Antibody Fv variants against a Bacteroidales secretion system C-terminal sorting domain-containing protein

Target sequence: MEKNIQIYPNPTKGRLKVEIAGYENSDRCILRIYNASGQQIFSTHATSSRTELDLSSRANGIYILYISLNDRETTWKIIKK

Starting Fv, numbered sequentially along each chain: VH: EVQLVESGGGLVQPGGSLRLSCAASGFIVQIYPMHWVRQAPGKGLEWVASISPVVGKTYYADSVKGRFTISADTSKNTAYLQMNSLRAEDTAVYYCARLETSGPNRAFDYWGQGTLVTVSS VL: DIQMTQSPSSLSASVGDRVTITCRASQSISNYLAWYQQKPGKAPKLLIYSASTLQSGVPSRFSGSRSGTDFTLTISSLQPEDFATYYCQQGYYYRNFTFGQGTKVEIK

Structure prediction before any mutation:
Amino acid sequence: MEKNIQIYPNPTKGRLKVEIAGYENSDRCILRIYNASGQQIFSTHATSSRTELDLSSRANGIYILYISLNDRETTWKIIKK
Amino acid sequence: EVQLVESGGGLVQPGGSLRLSCAASGFIVQIYPMHWVRQAPGKGLEWVASISPVVGKTYYADSVKGRFTISADTSKNTAYLQMNSLRAEDTAVYYCARLETSGPNRAFDYWGQGTLVTVSS
Amino acid sequence: DIQMTQSPSSLSASVGDRVTITCRASQSISNYLAWYQQKPGKAPKLLIYSASTLQSGVPSRFSGSRSGTDFTLTISSLQPEDFATYYCQQGYYYRNFTFGQGTKVEIK
């Protein structure tokens, strides 16, 4: 099934959603967040078409969201305000 | 303003080595994935290598795997391509390019001017 | 590997013509397709990303569309500065970006 990734809101005040259109229960999806210095601050697996991520306790600034969906790897610039 | 400037191209014999540099300004190399794309004379575009410095991952086209190494020096805001065991088919203009990651696109939004590498006896 | 089959390889057109260039992906790539313009001696310039979204600063005569694995770049009214080579590029897989072979648009 065709997969599309949407991430919103961006900028975020701390909470954001990763939405995978065409998500299937057999999909393997890893989500990781890094700060701008390259430290991994969060890691999880998607278990549905929507995953909520929470940066509310983190400093404002730029974060990188890494997504591996069935070995398709992407990175996304996230702005926390 | 975003700019990418390649350097280090030249004439080299088969089996030789060359290091290309891509100096970036107007953005921080640590944050954006950086890429090398080459174009042989009269031919199309071929992706060569990518680095995501924050994630610490590198990727290579099969045609260069084991011979080329992409790296970044964040203190100099510069990406590099170390090319070893060069072959005639590596002759090309080498561009560095930035991958836009702020939205849904997976496209190269800024390119350098290119640097020519000629591999010839 | 995802193959991008671009057609035609070249075309001749006059100023004011409507020009259509197509790219077919060998498998589904969703909307992860970009179009570039390249003039001789210059780097490629991004025109369209996500199949149909116009890059900032690109004239509105350029448009992109998708039907399944078939992608189309359209120039609604060709201008003198549009004579160039055009490339499609898939960005679905981070490990293996592939480009179409290019379409040279020449003055008739």

All structures and outcomes here are computed predictions, unverified by experiment.

Variant 1. Heavy Y32W and heavy G103R go into the starting design, the current lead for now. Y32 hydrogen-bonds to target K77, and G103 grazes target W76. The pair's modelled effect on binding: probable severe impairment. No reliable pose emerges to explain it. Losing the hydroxyl that meets K77 could be responsible, as could crowding from arginine.

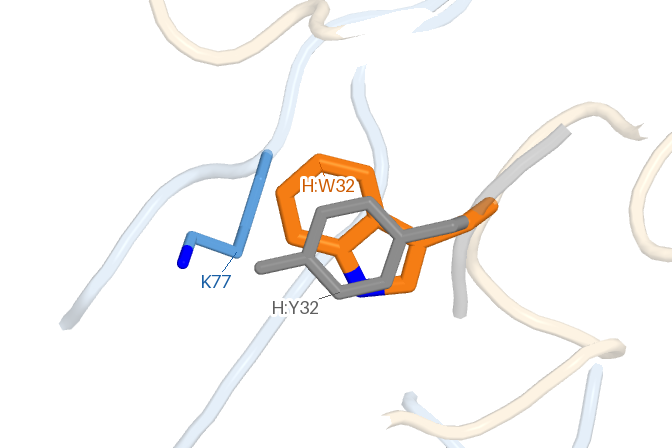
Heavy Y32W beside target K77, with the old side chain gray, the new one orange and target residues blue. Only one of the repeated predictions is pictured each time, with dashes for its possible hydrogen bonds; a bond that most other predictions lack is treated as absent in the text.

Variant 2. Heavy S102G removes a hydrogen bond donor that meets target K77, and light Y92H replaces a ring resting on target R72. Affinity is estimated to be lower than that of the current lead. H92 keeps the R72 contact, but G102 only brushes target T75, and heavy I31 and V54 lose hydrophobic contacts with target I62 and I64. A looser hold around K77 is plausible, though neither mutation is isolated.

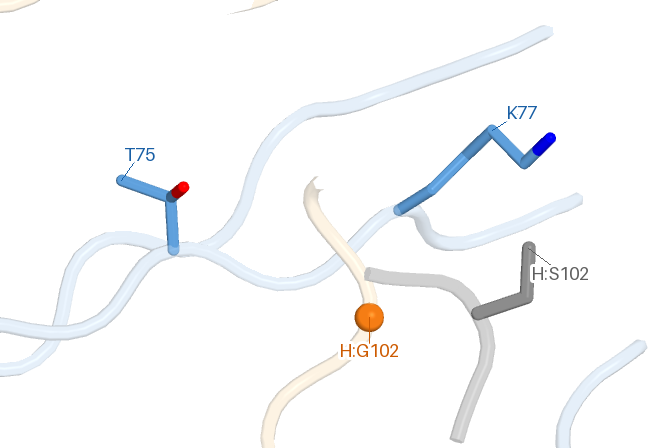
Heavy S102G with target T75 and K77.

Variant 3. Heavy Y32F deletes the hydroxyl bonded to target K77. Light S30R replaces a serine that lies against target E2 and hydrogen-bonds to N4. Predicted affinity declines steeply. The complex has no dependable pose, so the cause is uncertain. Phenylalanine cannot replace the bond to K77, and arginine may fit poorly despite the nearby acid.

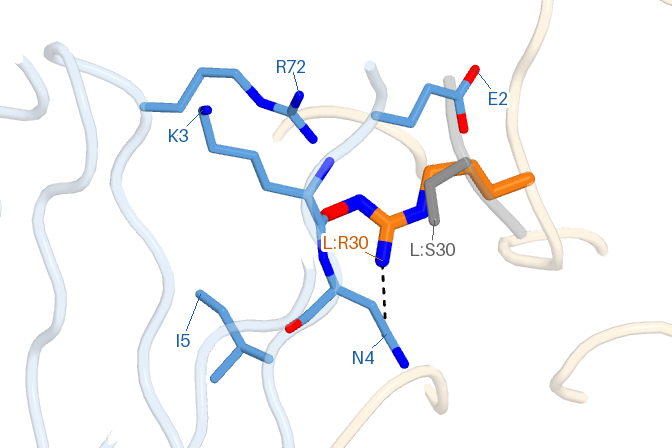
Light S30R with target E2, K3, N4, I5 and R72.

Variant 4. Light Y94W enlarges a ring that covers target E73, T74 and T75 and hydrogen-bonds to T75. The variant is predicted to bind about as well as the current lead. W94 makes no persistent target contact, and the contacts do not explain why this costs so little. Tyrosine is not carried away from the lead, which stays unchanged.

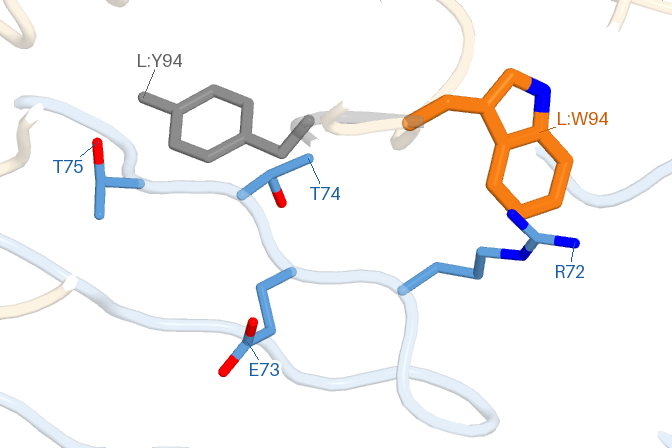
Light Y94W with target R72 through T75.

Variant 5. Heavy Q30M replaces an amide hydrogen-bonded to the backbone of target A36. Relative to the current lead, computed affinity is maintained. M30 only skims target A36, S37 and G38, suggesting that the bond to this loop contributes little. The lead stays.

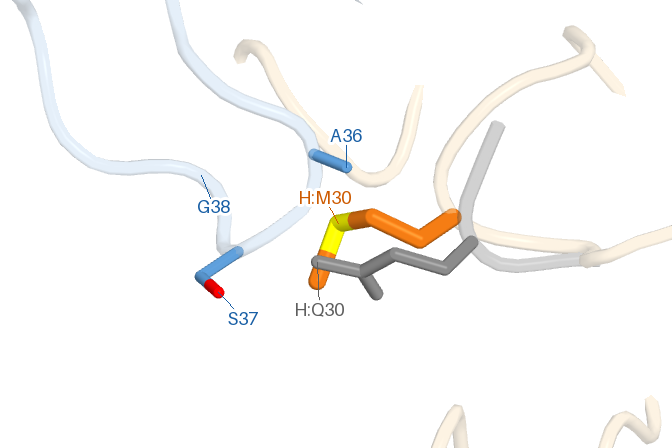
Heavy Q30M with target A36, S37 and G38.

Variant 6. Heavy I31N alters a side chain nestled against target I62 and K77, and heavy S102A removes a hydrogen bond to K77. In the model, the pair seems to diminish affinity greatly. No trustworthy pose remains. A polar amide probably suits the I62 surface poorly, but the lost serine hydroxyl could also matter.

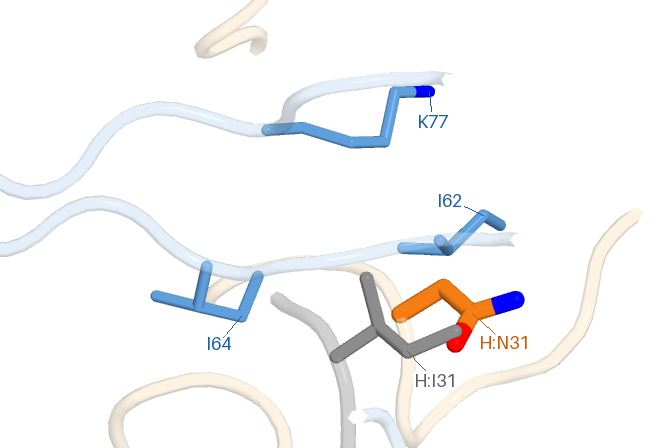
Heavy I31N with target I62, I64 and K77.

Variant 7. Heavy V54I extends a valine touching target Y34, G38 and I64. Heavy T101R replaces a threonine that contacts target T75 and shares a backbone hydrogen bond with K77. Their modelled effect on binding: probable impairment. I54 keeps the same partners. R101 reaches target I64 and hydrogen-bonds to T75, but the backbone bond is gone, and heavy R106 now sits near the like charge of target R72. Altered seating and repulsion may outweigh the new contacts.

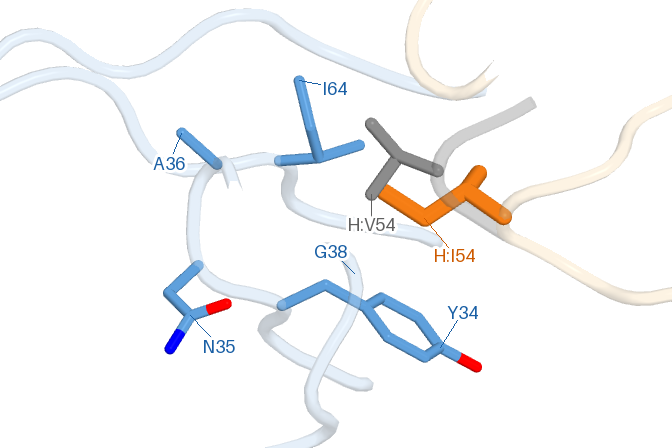
Heavy V54I with target Y34, N35, A36, G38 and I64.

Variant 8. Heavy T101V is paired with light Y94T. T101 meets target T75 and the K77 backbone, while Y94 spans target E73 to T75. Affinity is estimated to be close to that of the current lead, which is retained. V101 leans on target W76 and K77 without the backbone bond, and T94 touches T74 and hydrogen-bonds to the E73 backbone. Gains and losses may cancel.

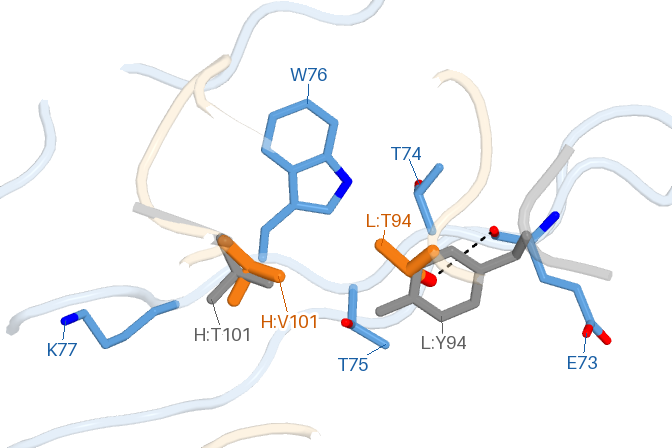
Light Y94T and heavy T101V with target E73 through K77.

Variant 9. Heavy T101I alone replaces the threonine that touches target T75 and bonds to the K77 backbone. Predicted affinity improves, and this becomes the current lead. I101 lies across target T75, W76 and K77 while keeping the backbone hydrogen bond. Isoleucine is β-branched like threonine, so it probably preserves the pairing with this strand while burying more nonpolar surface. The valine and arginine variants both lacked that bond.

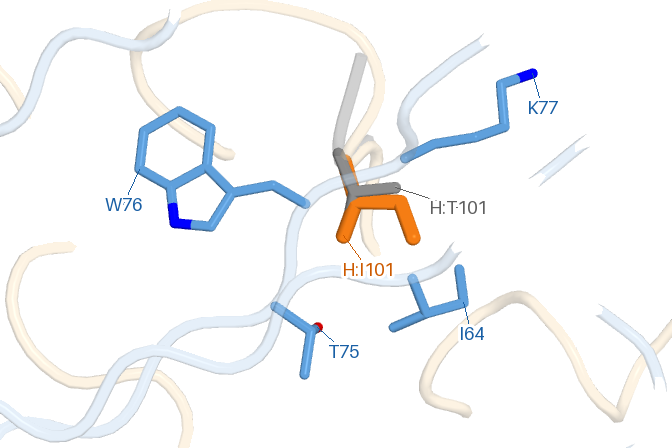
Heavy T101I with target I64, T75, W76 and K77.

Variant 10. Light S30N changes a serine that, in the current lead, rests against target E2. The variant is predicted to be a weaker binder. N30 adds hydrogen bonds to target E2, N4 and the K3 backbone. Elsewhere, heavy R106 and light R95 lose bonds to the backbone of target T75 and D71, and heavy Y59 no longer leans on E73. Gains at the target's N-terminus may come at the expense of the central interface.

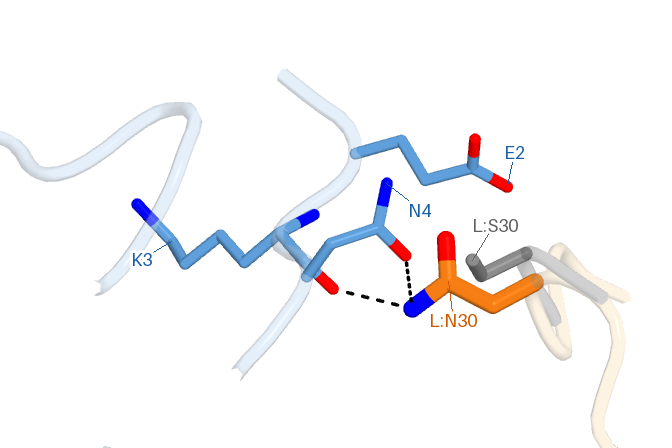
Light S30N with target E2, K3 and N4.

Variant 11. Heavy Y32D replaces the tyrosine bonded to target K77. Heavy R106L replaces an arginine that touches target W76 and bonds to the T75 backbone. Computed affinity is maintained relative to the current lead, and neither mutation is kept. D32 forms a salt bridge with K77 and L106 retains the W76 contact, while heavy S102 loses its K77 bond. Heavy position 32 may need a polar partner for lysine more than it needs a ring.

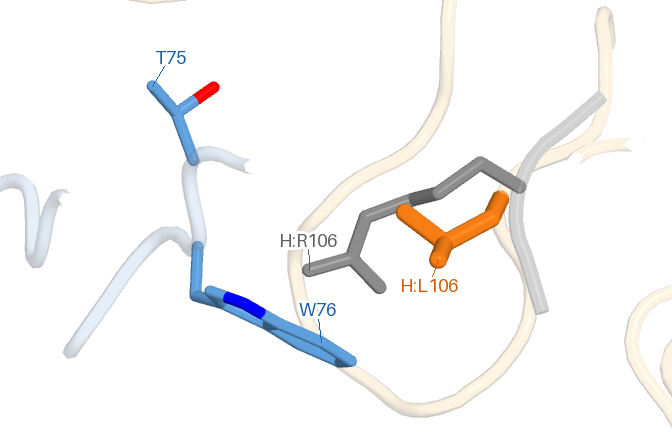
Heavy R106L with target T75 and W76.

Variant 12. Light Y32A trims a ring that contacts target R72 and hydrogen-bonds to N4. Light Y94W again replaces the tyrosine over target E73 to T75. In the model, the pair seems to enhance affinity, and both mutations join the current lead. A32 scarcely reaches R72, but W94 now covers E73 to T75 and bonds to the E73 backbone. Heavy P104 gains contact with target W76, and heavy N105 bonds to R72. Removing the ring may let the loops settle so that tryptophan fits, although heavy I101 is also new since variant 4.

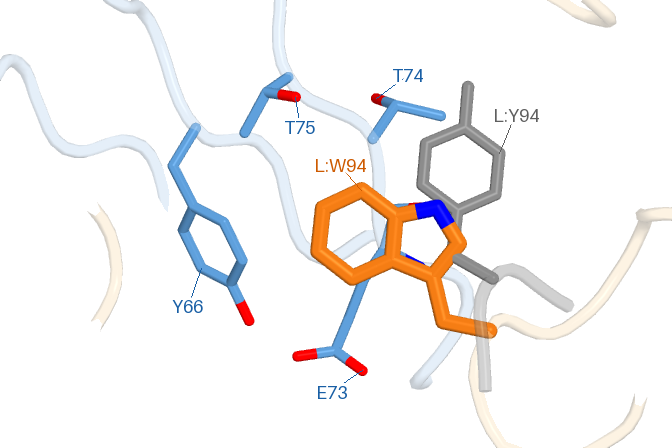
Light Y94W with target Y66, E73, T74 and T75, the old binder superimposed on the new pose.

Variant 13. Heavy V55I lengthens a valine touching target Y66, and heavy E100D shortens an acid with no lasting target contact. Their modelled effect on binding: probable improvement. Both are carried into the current lead. I55 reaches target Y34 as well as Y66, plausibly filling space by the two rings. D100 still makes no stable contact, but an indirect effect on its loop cannot be excluded.

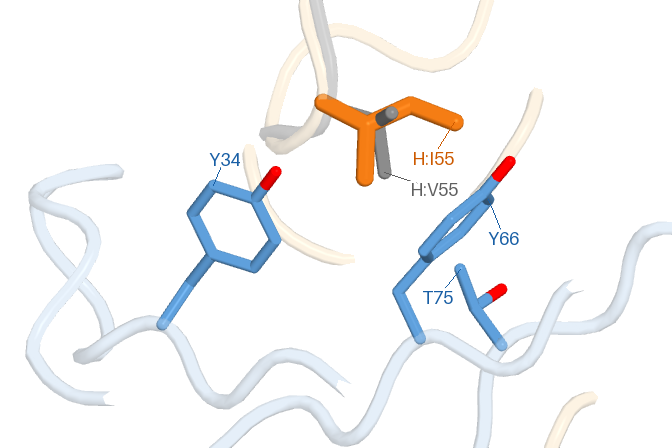
Heavy V55I with target Y34, Y66 and T75.

Variant 14. Heavy I55F enlarges the residue against target Y34 and Y66, and light S30E changes the serine against target E2. Affinity is estimated to be far lower than that of the current lead. F55 additionally reaches target T75, and E30 forms a salt bridge with R72. However, heavy I31 and V54 lose target I62 and I64, and heavy Y32 loses its bond to K77. The bulky ring may pry the heavy chain away, or the new acid may shift the pose.

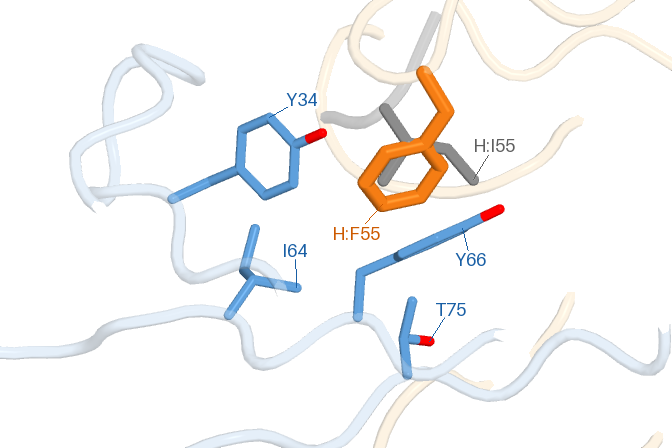
Heavy I55F with target Y34, I64, Y66 and T75.

Variant 15. Light S30F replaces the serine beside target E2, and light Y93M replaces a ring lying on target R72. Predicted affinity declines. F30 still touches only E2, while M93 leaves R72 and just grazes D71. Lost aromatic contact with arginine, or a hydrophobic ring beside an acid, could account for the drop.

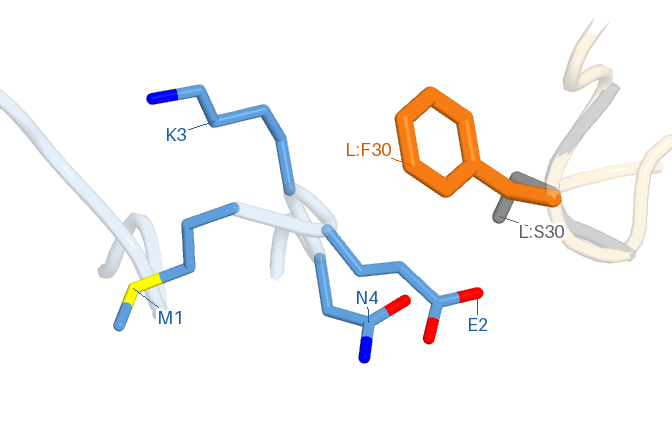
Light S30F with target M1, E2, K3 and N4.

The best design is variant 13, carrying heavy V55I, E100D and T101I with light Y32A and Y94W. It is predicted to bind far better than the start, with a confidently modelled interface.

Final sequence: VH: EVQLVESGGGLVQPGGSLRLSCAASGFIVQIYPMHWVRQAPGKGLEWVASISPVIGKTYYADSVKGRFTISADTSKNTAYLQMNSLRAEDTAVYYCARLDISGPNRAFDYWGQGTLVTVSS VL: DIQMTQSPSSLSASVGDRVTITCRASQSISNALAWYQQKPGKAPKLLIYSASTLQSGVPSRFSGSRSGTDFTLTISSLQPEDFATYYCQQGYYWRNFTFGQGTKVEIK

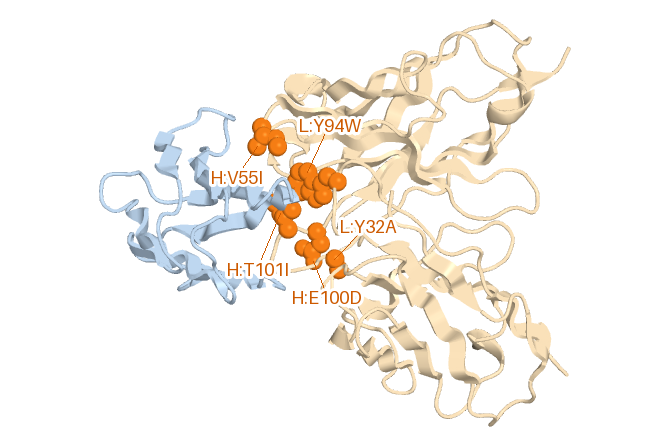
The final complex, with the target pale blue, the binder pale orange and side chains that differ from the start as orange spheres.

The predictions favor a binder that grips the target strand from R72 to K77. Heavy 101 does best as isoleucine, covering T75 to K77 while keeping its backbone bond. Light W94 covers E73 to T75, with its gain seen only alongside light A32. Target K77 appears to want a polar partner at heavy 32, E73 is met by heavy K57 and Y59, and R72 by light Y92 and Y93 and heavy N105. The neighboring hydrophobic patch of target Y34, I62, I64 and Y66 suits medium-sized aliphatic residues at heavy 31, 54 and 55.

The predictions also favor keeping light 30 a small serine, since every variant with a larger residue there fares worse. They argue against phenylalanine at heavy 55, a polar residue at heavy 31, phenylalanine or tryptophan at heavy 32, and added arginines in the third heavy-chain loop, though these cautions all come from paired mutations. New contacts at the edge seem not to pay when they loosen the central ones.